# Mutating a nanobody against the pseudouridine synthase RluF

The target was the dual-specificity RNA pseudouridine synthase RluF from Candidatus Pelagibacterales.

Target sequence: MMHKKIRIAKLLANYNQGSRRRIEELIKNNKVIVNKHTINSPVTFVNTDDEIFVNNRKVKFEKKLKVFKFYKPKNIICSKAKQDNKDIIYDIIPKKFKNFIFAGRLDYNSEGLMILTNSSKITRTLELPKNKFPRTYQVRVYGDCNLKNIKEKSKGSIINGKKYLPFRFVLNSKIKKNTNLEITLFEGKKNEIKEIFKSIKLQVNKLKRVKYGPFCLNRMKPLDIKEITNSEFKEYENYIRKQKG

Starting nanobody, numbered sequentially along the chain: QVQLVESGGGSVQAGGSLRLSCAASGTGGIIIRMGWFRQAPGKEREGVAALGVASENTYYADSVKGRFTVSLDNAKNTVYLQMNSLKPEDTALYYCAARAVYRPPDGFTSLYQYWGQGTQVTVSA

Structure prediction before any mutation:
């Protein structure tokens, strides 16, 4: 796809090389090189396919977008720095992803779907509370499970001073004191599912996120990394388009 | 279960070099980290070096930085510890350890679930 050429000061300002005024000053001072040619005119048209240097530093345009699904195993911290001698998430993924960022943080003892991408815009979009991307979990609880109590909490709750939004749930099975549920949240508050069930005297024994917005874990195994499908990306774009009202 | 077999220990004069090997075999989940530990007589066991299997990130104790290098041969499931500029203070029983993703660690002192029998390194003045 050929990108339309625009004035160089506008392009470079869009890529954090300075204000348009400052960039025009740099051009006047012969500090800007386009395709191995020093320019001195602000009426120079470029796009991201051109090789541009400012102050002898090559301007880096955004890399091709890459978005991956990752199956986070249990007992891994979603942080860049080690805490309490626990394994961190960047220690367990291939080094080629060291500059990628995660979206959809999971608690230490939780497992399942996270998003791994080279786009900070996508991570912010996925996590921004107003966008309310649904997160679907497979949950197993232990105890005397009364679905009426779960139904009441599903309408929204305040637990220990913290407000939790309404959620959806589906009963999958119940065997003795073990109850398997599918729960869909529309927010990403820390320990939300565990705190909700604790408030009705149920212990969460399994907590696995299987869906985040259009992205599904499917048959992925722990530590698997798979690029999202074109269909998943199209569904993501459609969701964001609908959010722009 | 995962079995770890160390080799390459021995005696060397100060300033010399040794290379330890640790071959991993068996089943017990996906190994995500391998490390080297050492214990001198009358002292507590201490971490020496570690390596993330997928990330290839390495970690070293301050006492060995610049002298020791940990590396991994994925084809042989073998981790190495290259020890250069050895000092008498490096004399210890050296252990290989591994952490797998399918077993939770038990607290701070038990981050690794699998341990080798150890190989002796002796550095004479």
């Amino acid at each position: 796809m050929m990108h339309k050429k625009i004035r160089i000061a506008k392009l470079l300002a869009n890529y954090n090389q300075g204000s348009r005024r400052r960039i025009e000053e740099l051009i006047k001072n012969n500090k800007v090189i386009v395709n191995k040619h020093t320019i001195n005119s602000p009426v120079t048209f470029v796009n991201t396919d051109d090789e541009i240097f400012v102050n002898n530093r090559k301007v880096k345009f955004e890399k091709k977008l890459k978005v991956f699904k990752f199956y986070k195993p249990k007992n891994i911290i979603c942080s860049k720095a080690k805490q309490d001698n626990k394994d961190i998430i960047y220690d367990i993924i291939p080094k080629k992803f060291k500059n990628f960022i995660f979206a959809g943080r999971l608690d230490y003892n939780s497992e399942g779907l996270m998003i791994l991408t080279n786009s900070s815009k996508i991570t912010r979009t996925l996590e921004l509370p107003k966008n309310k991307f649904p997160r679907t979990y497979q949950v197993r609880v232990y105890g005397d499970c009364n679905l009426k109590n779960i139904k009441e909490k599903s309408k929204g709750s305040i637990i220990n001073g913290k407000k939790y939004l309404p959620f959806r749930f589906v009963l999958n099975s119940k065997i003795k004191k073990n109850t398997n549920l599918e729960i869909t949240l529309f927010e990403g508050k820390k320990n939300e599912i565990k705190e909700i069930f604790k408030s009705i005297k149920l212990q969460v024994n399994k907590l696995k996120r299987v869906k985040y917005g259009p992205f599904c874990l499917n048959r992925m195994k722990p530590l698997d990394i798979k690029e999202i499908t074109n269909s998943e990306f199209k569904e993501y774009e459609n969701y964001i388009r609908k959010q722009k009202g | 279960q995962v079995q770890l077999v160390e080799s390459g220990g021995g005696s060397v004069q100060a300033g010399g070099s040794l290379r330890l090997s640790c071959a991993a075999s068996g089943t017990g989940g996906i190994i995500i980290r391998m490390g080297w530990f050492r214990q001198a007589p009358g002292k507590e066991r201490e971490g020496v070096a570690a390596l993330g299997v997928a990330s290839e990130n390495t970690y070293y104790a301050d006492s060995v930085k610049g002298r020791f290098t940990v590396s991994l041969d994925n084809a042989k499931n073998t981790v190495y510890l290259q020890m250069n500029s050895l000092k008498p203070e490096d004399t210890a029983l050296y252990y290989c350890a591994a952490r797998a993703v399918y077993r939770p660690p038990d607290g701070f002192t038990s981050l690794y679930q699998y341990w080798g029998q150890g190989t002796q390194v002796t550095v004479s003045a």

All structures and changes in binding described here came from computational prediction, not from experiment.

## 1. Positions 33 and 99

The first variant changed R to K at position 33 in CDR1 and R to K at position 99 in CDR3, and it ranked better than the starting design. Both lysines kept the salt bridges that the arginines had made with target D87. K99 gave up a hydrogen bond to the backbone of target N75, and K33 sat close to the like charge of target K82. However, the pose shifted, and binder F108 came to rest against target P73, K74 and N75. That new packing may have outweighed the costs. This variant became the current lead.

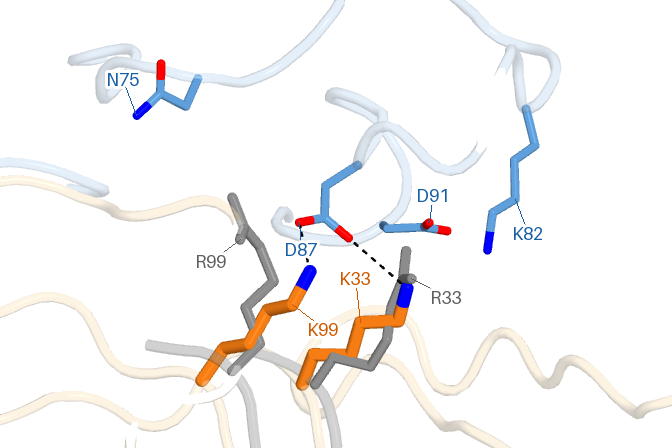
R to K at positions 33 and 99, with old side chains in gray, new ones in orange and target N75, K82, D87 and D91 in blue. Dashes in these pictures mark polar contacts in a single prediction; the text counts only contacts that most of the models share.

## 2. Positions 52 and 101

With G to R at position 52 in CDR2 and V to S at position 101 in CDR3, predicted binding was far worse than for the current lead. G52 had only grazed target D91, while V101 had packed against target P222 and L223. The variant could not be placed reliably on the target. Crowding by the long arginine or loss of valine's nonpolar contact could have been responsible.

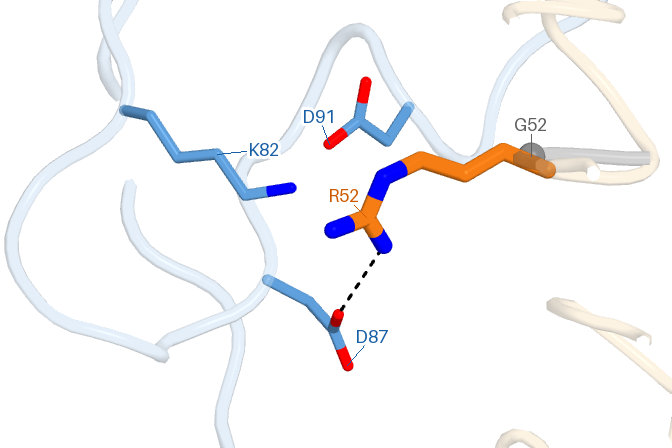
G to R at position 52, shown with target K82, D87 and D91.

## 3. Position 101

A single mutation, V to H at position 101, gave a poorer predicted binder. The histidine lay against target P73 instead of P222 and L223. The pose moved, and binder F108 lost its packing on target P73 and K74 and its backbone hydrogen bond to N75. The proline and leucine patch probably suited a compact hydrophobic side chain better than a larger, more polar ring.

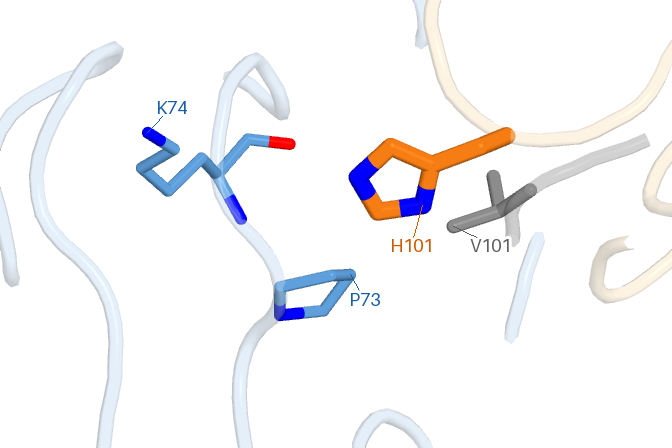
V to H at position 101 with target P73 and K74, the old binder laid onto the new pose.

## 4. Positions 55 and 110

Changing S to I at position 55 in CDR2 and S to Y at position 110 in CDR3 made the variant rank far worse. S55 had fitted against target D91 and hydrogen-bonded to its backbone, with a further main-chain bond to target I93. S110 had merely brushed target N75 and Y108. No trustworthy pose emerged. Isoleucine lacks serine's hydroxyl and both replacements added bulk, so either could have disturbed the fit.

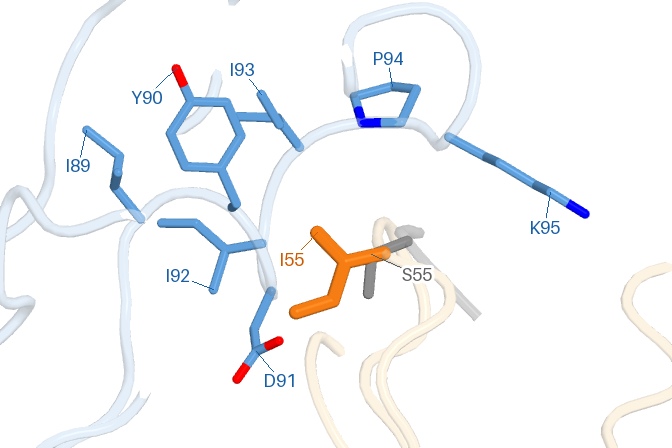
S to I at position 55 with target I89 through K95, the variant laid onto the earlier design's pose.

## 5. Position 110

The modelled interface improved with S to G at position 110. The glycine was itself only in marginal contact, with target N75 and D87. Next door, binder T109 gained a backbone hydrogen bond to target N75, although binder F108 came off target P73. Glycine permits backbone conformations that other residues resist, which may have let CDR3 settle against the N75 loop. The mutation was carried into the current lead.

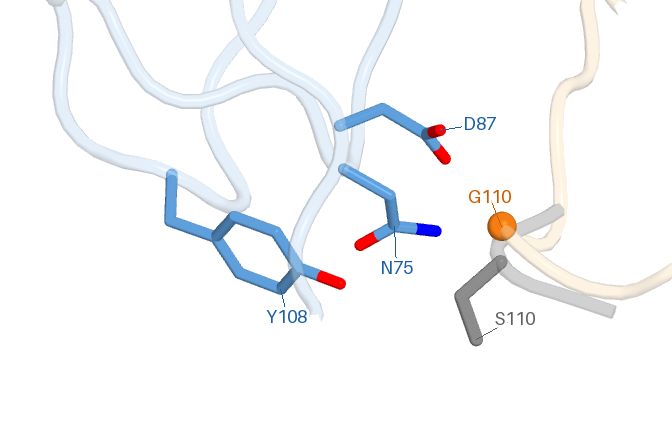
S to G at position 110, shown with target N75, D87 and Y108.

## 6. Positions 56 and 109

The next variant paired E to G at position 56 in CDR2 with T to Y at position 109 in CDR3, and was far inferior by the score. G56 lost the glutamate's packing and salt bridge with target K95. Y109 leaned on target N75 but lacked the backbone hydrogen bond that T109 had made. Binder A54 picked up target I92 while losing a main-chain bond to K95, and binder V101 left target L223. Both sites lost polar interactions, so the decline could not be assigned to one.

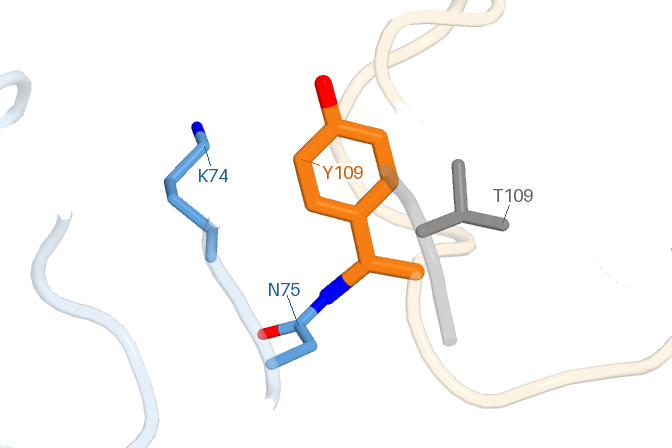
T to Y at position 109, shown with target K74 and N75.

## 7. Positions 99 and 108

K to G at position 99 and F to S at position 108, both in CDR3, produced a much poorer predicted binder. K99 had formed a salt bridge with target D87, and F108 had packed on target N75 and I76, with a backbone hydrogen bond to N75. The variant had no dependable pose. Removing a charge pair and an aromatic surface together presumably left this loop too little to hold on to.

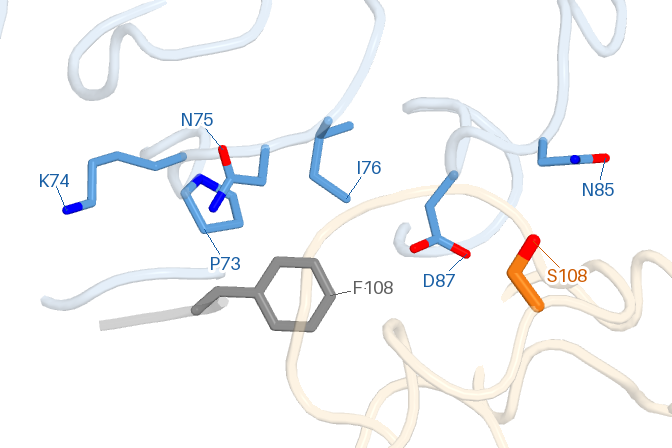
F to S at position 108 with target P73, K74, N75, I76, N85 and D87, the variant laid onto the earlier design's pose.

## 8. Positions 57 and 99

The variant with N to R at position 57 in CDR2 and K to R at position 99 ranked worse. R57 replaced a hydrogen bond to target D91 with a salt bridge and packed on target Y90. R99 kept the bridge to target D87 and reached the backbone of N75 again. These looked like gains, as did a contact between binder L111 and target N85. But the pose shifted, pulling binder A54 off target I93 and binder R103 off target K221 and P222. The local additions apparently did not repay those losses.

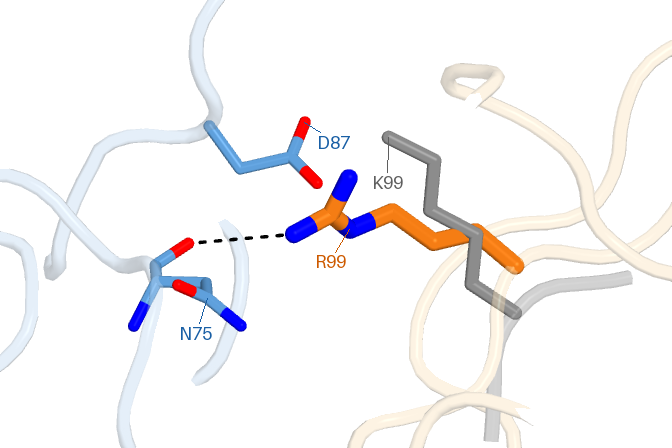
K to R at position 99, shown with target N75 and D87.

## 9. Positions 52 and 103

G to F at position 52, together with R to S at position 103 in CDR3, was predicted to bind better. Where glycine had scarcely met target D91, the phenyl ring packed against D87, D91 and I92. S103 only skimmed target N75, giving up the arginine's packing on target K221, hydrogen bond to the P222 backbone and salt bridge with D224.

In the shifted pose, binder K33 packed on target D87 and binder K99 bonded to the backbone of target N75. Binder A54 gained target I92 but lost P94 and K95, and binder I32 left target I92. Filling the space beside the target's D91 and I92 helix was a plausible source of the gain, though neither mutation was tested alone. Both entered the current lead.

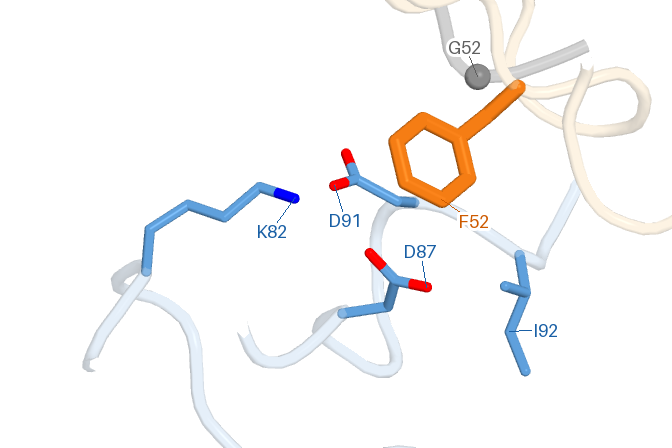
G to F at position 52, shown with target K82, D87, D91 and I92.

## 10. Positions 59 and 99

With Y to I at position 59 in CDR2 and K to Y at position 99, the modelled interface deteriorated sharply. Y59 had packed on target K82 and D91 and hydrogen-bonded to D91, whereas isoleucine hardly reached K82. Y99 made only glancing contact with target K74 and N75, losing the D87 salt bridge and the bond to the N75 backbone. Binder I32 also replaced V101 against target L223. Each of the two target aspartates had lost a polar partner, which likely explained the drop.

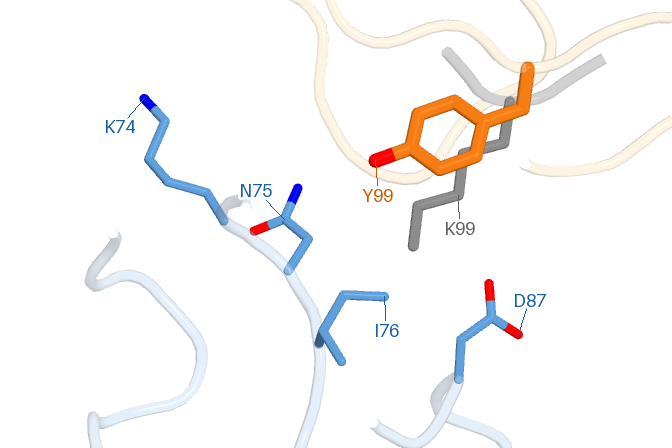
K to Y at position 99, shown with target K74, N75, I76 and D87.

## 11. Positions 99 and 100

A variant combining K to R at position 99 with A to G at position 100 in CDR3 was superior by the score. R99 kept the salt bridge to target D87 and hydrogen-bonded to the backbone of both K74 and N75, where lysine had reached only N75. Binder L111 also packed on target N75. Position 100 made no consistent contact before or after.

Arginine's guanidinium can donate hydrogen bonds in several directions, but the same mutation had ranked worse alongside R57. Its value probably depended on the pose and its neighbours, perhaps including a more flexible G100. This variant became the current lead.

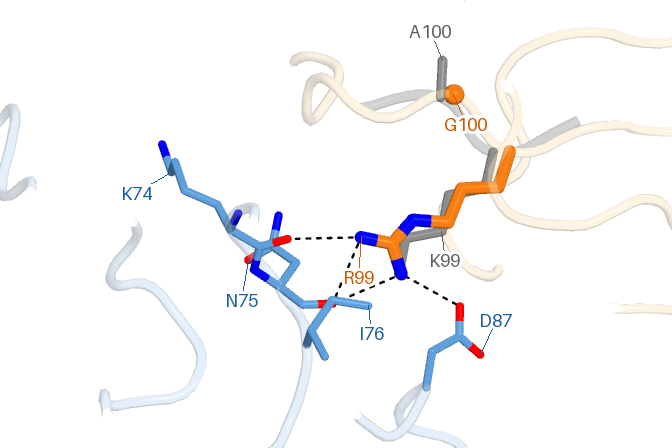
K to R at position 99 and A to G at position 100, shown with target K74, N75, I76 and D87.

## 12. Position 56

E to D at position 56 left the ranking essentially unchanged. In this pose the glutamate no longer held target K95, and the shorter aspartate found no lasting partner either. With seemingly little at stake there, the current lead kept E56.

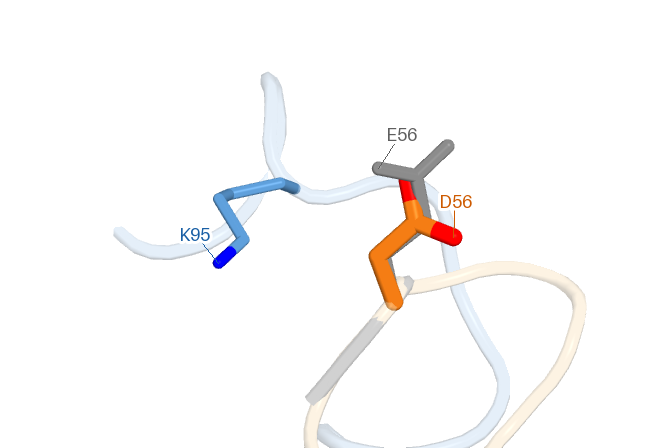
E to D at position 56, shown with target K95.

## 13. Position 108

Predicted binding was also about the same after F to N at position 108. Neither residue stayed in contact with the target. Binder F108 had packed on the N75 loop in earlier leads, but the interface had apparently stopped relying on it. The mutation was not kept.

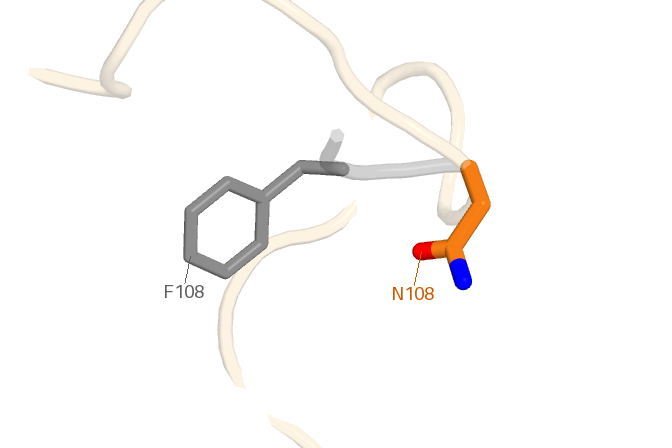
F to N at position 108, the old binder laid onto the new pose, with no target residue close enough to draw.

## 14. Positions 33 and 52

K to V at position 33 with F to Y at position 52 was predicted to bind worse. V33 lost the salt bridge and nearly all contact with target D87. Y52 preserved the ring's packing and added hydrogen bonds to target K82 and D87, and binder A54 regained target P94. However, binder R99 lost both bonds to the backbone of target K74 and N75, and binder V101 left target P222. A neutral hydroxyl may have been a poor substitute for lysine's charge, though tyrosine was never assessed on its own.

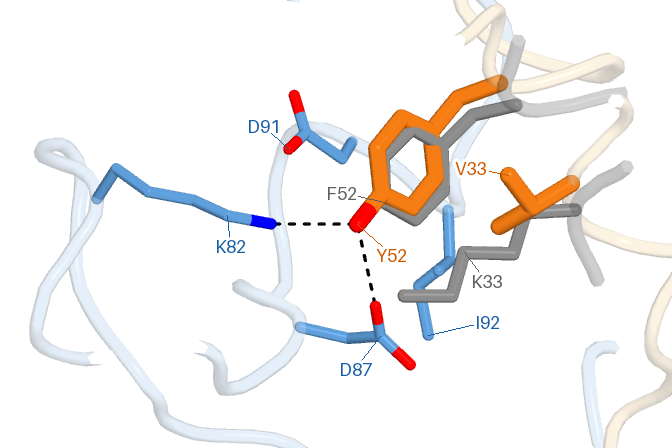
F to Y at position 52 and K to V at position 33, shown with target K82, D87, D91 and I92.

## 15. Position 103

The variant with S to T at position 103 ranked level with the current lead. By then S103 was hydrogen-bonding to target N75, and threonine kept that bond while adding some packing on the same residue. The shared hydroxyl seemed to be sufficient, and serine stayed.

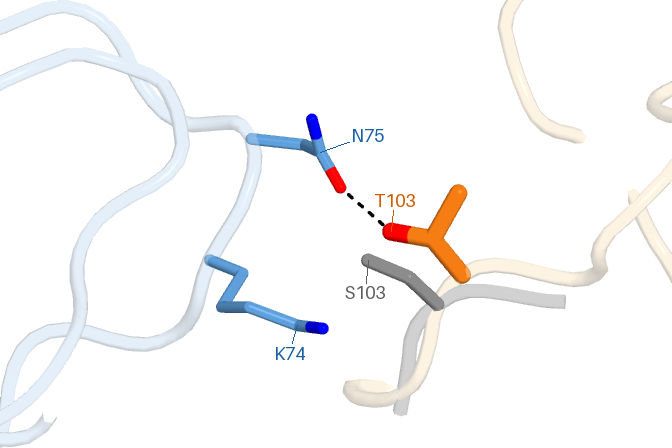
S to T at position 103, shown with target K74 and N75.

## The resulting design

The best design was variant 11, which ranked far better than the start and had a confidently predicted interface. It carried R to K at position 33, G to F at position 52, A to G at position 100, R to S at position 103 and S to G at position 110. Position 99 had returned to its original arginine.

Final sequence: QVQLVESGGGSVQAGGSLRLSCAASGTGGIIIKMGWFRQAPGKEREGVAALFVASENTYYADSVKGRFTVSLDNAKNTVYLQMNSLKPEDTALYYCAARGVYSPPDGFTGLYQYWGQGTQVTVSA

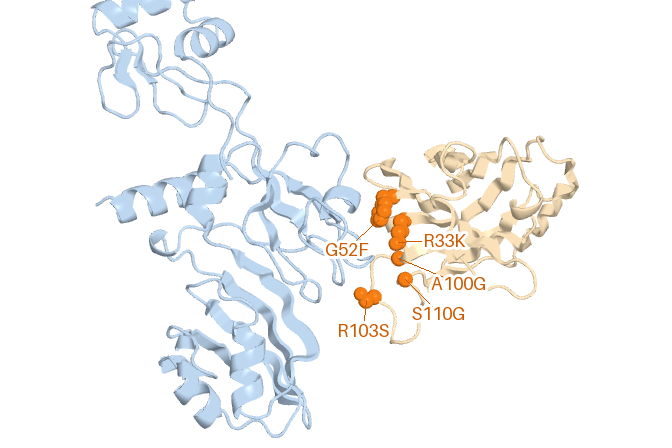
The whole final complex, with the target in pale blue, the binder in pale orange and side chains that differ from the start as orange spheres.

## What the predictions favored against RluF

The predictions favored positive charge at binder positions 33 and 99, both facing target D87. Lysine served at 33, and either lysine or arginine at 99, depending on context. Around target D91, they favored neutral hydrogen-bonding residues, namely binder S55, N57 and Y59. Beside these, binder F52 covered target D87, D91 and I92, and the small A54 lay against target I92 and I93.

In CDR3, the preferred arrangement put a compact hydrophobic V101 on target P222 and L223, with binder Y102 also on P222. Target N75 was met by binder L111 and by serine or threonine at 103. Glycine at 110 helped on its own, and glycine at 100 accompanied a gain. Binder positions 56 and 108 tolerated the substitutions tried once they had left the interface.

The changes to avoid were removing a positive charge beside target D87, replacing the hydrogen-bonding residues around target D91 and putting a polar residue at binder position 101. Most of that evidence came from paired mutations, so it is less certain for any single position. Extra contacts at a mutated site were no guarantee of better predicted binding when contacts elsewhere were lost.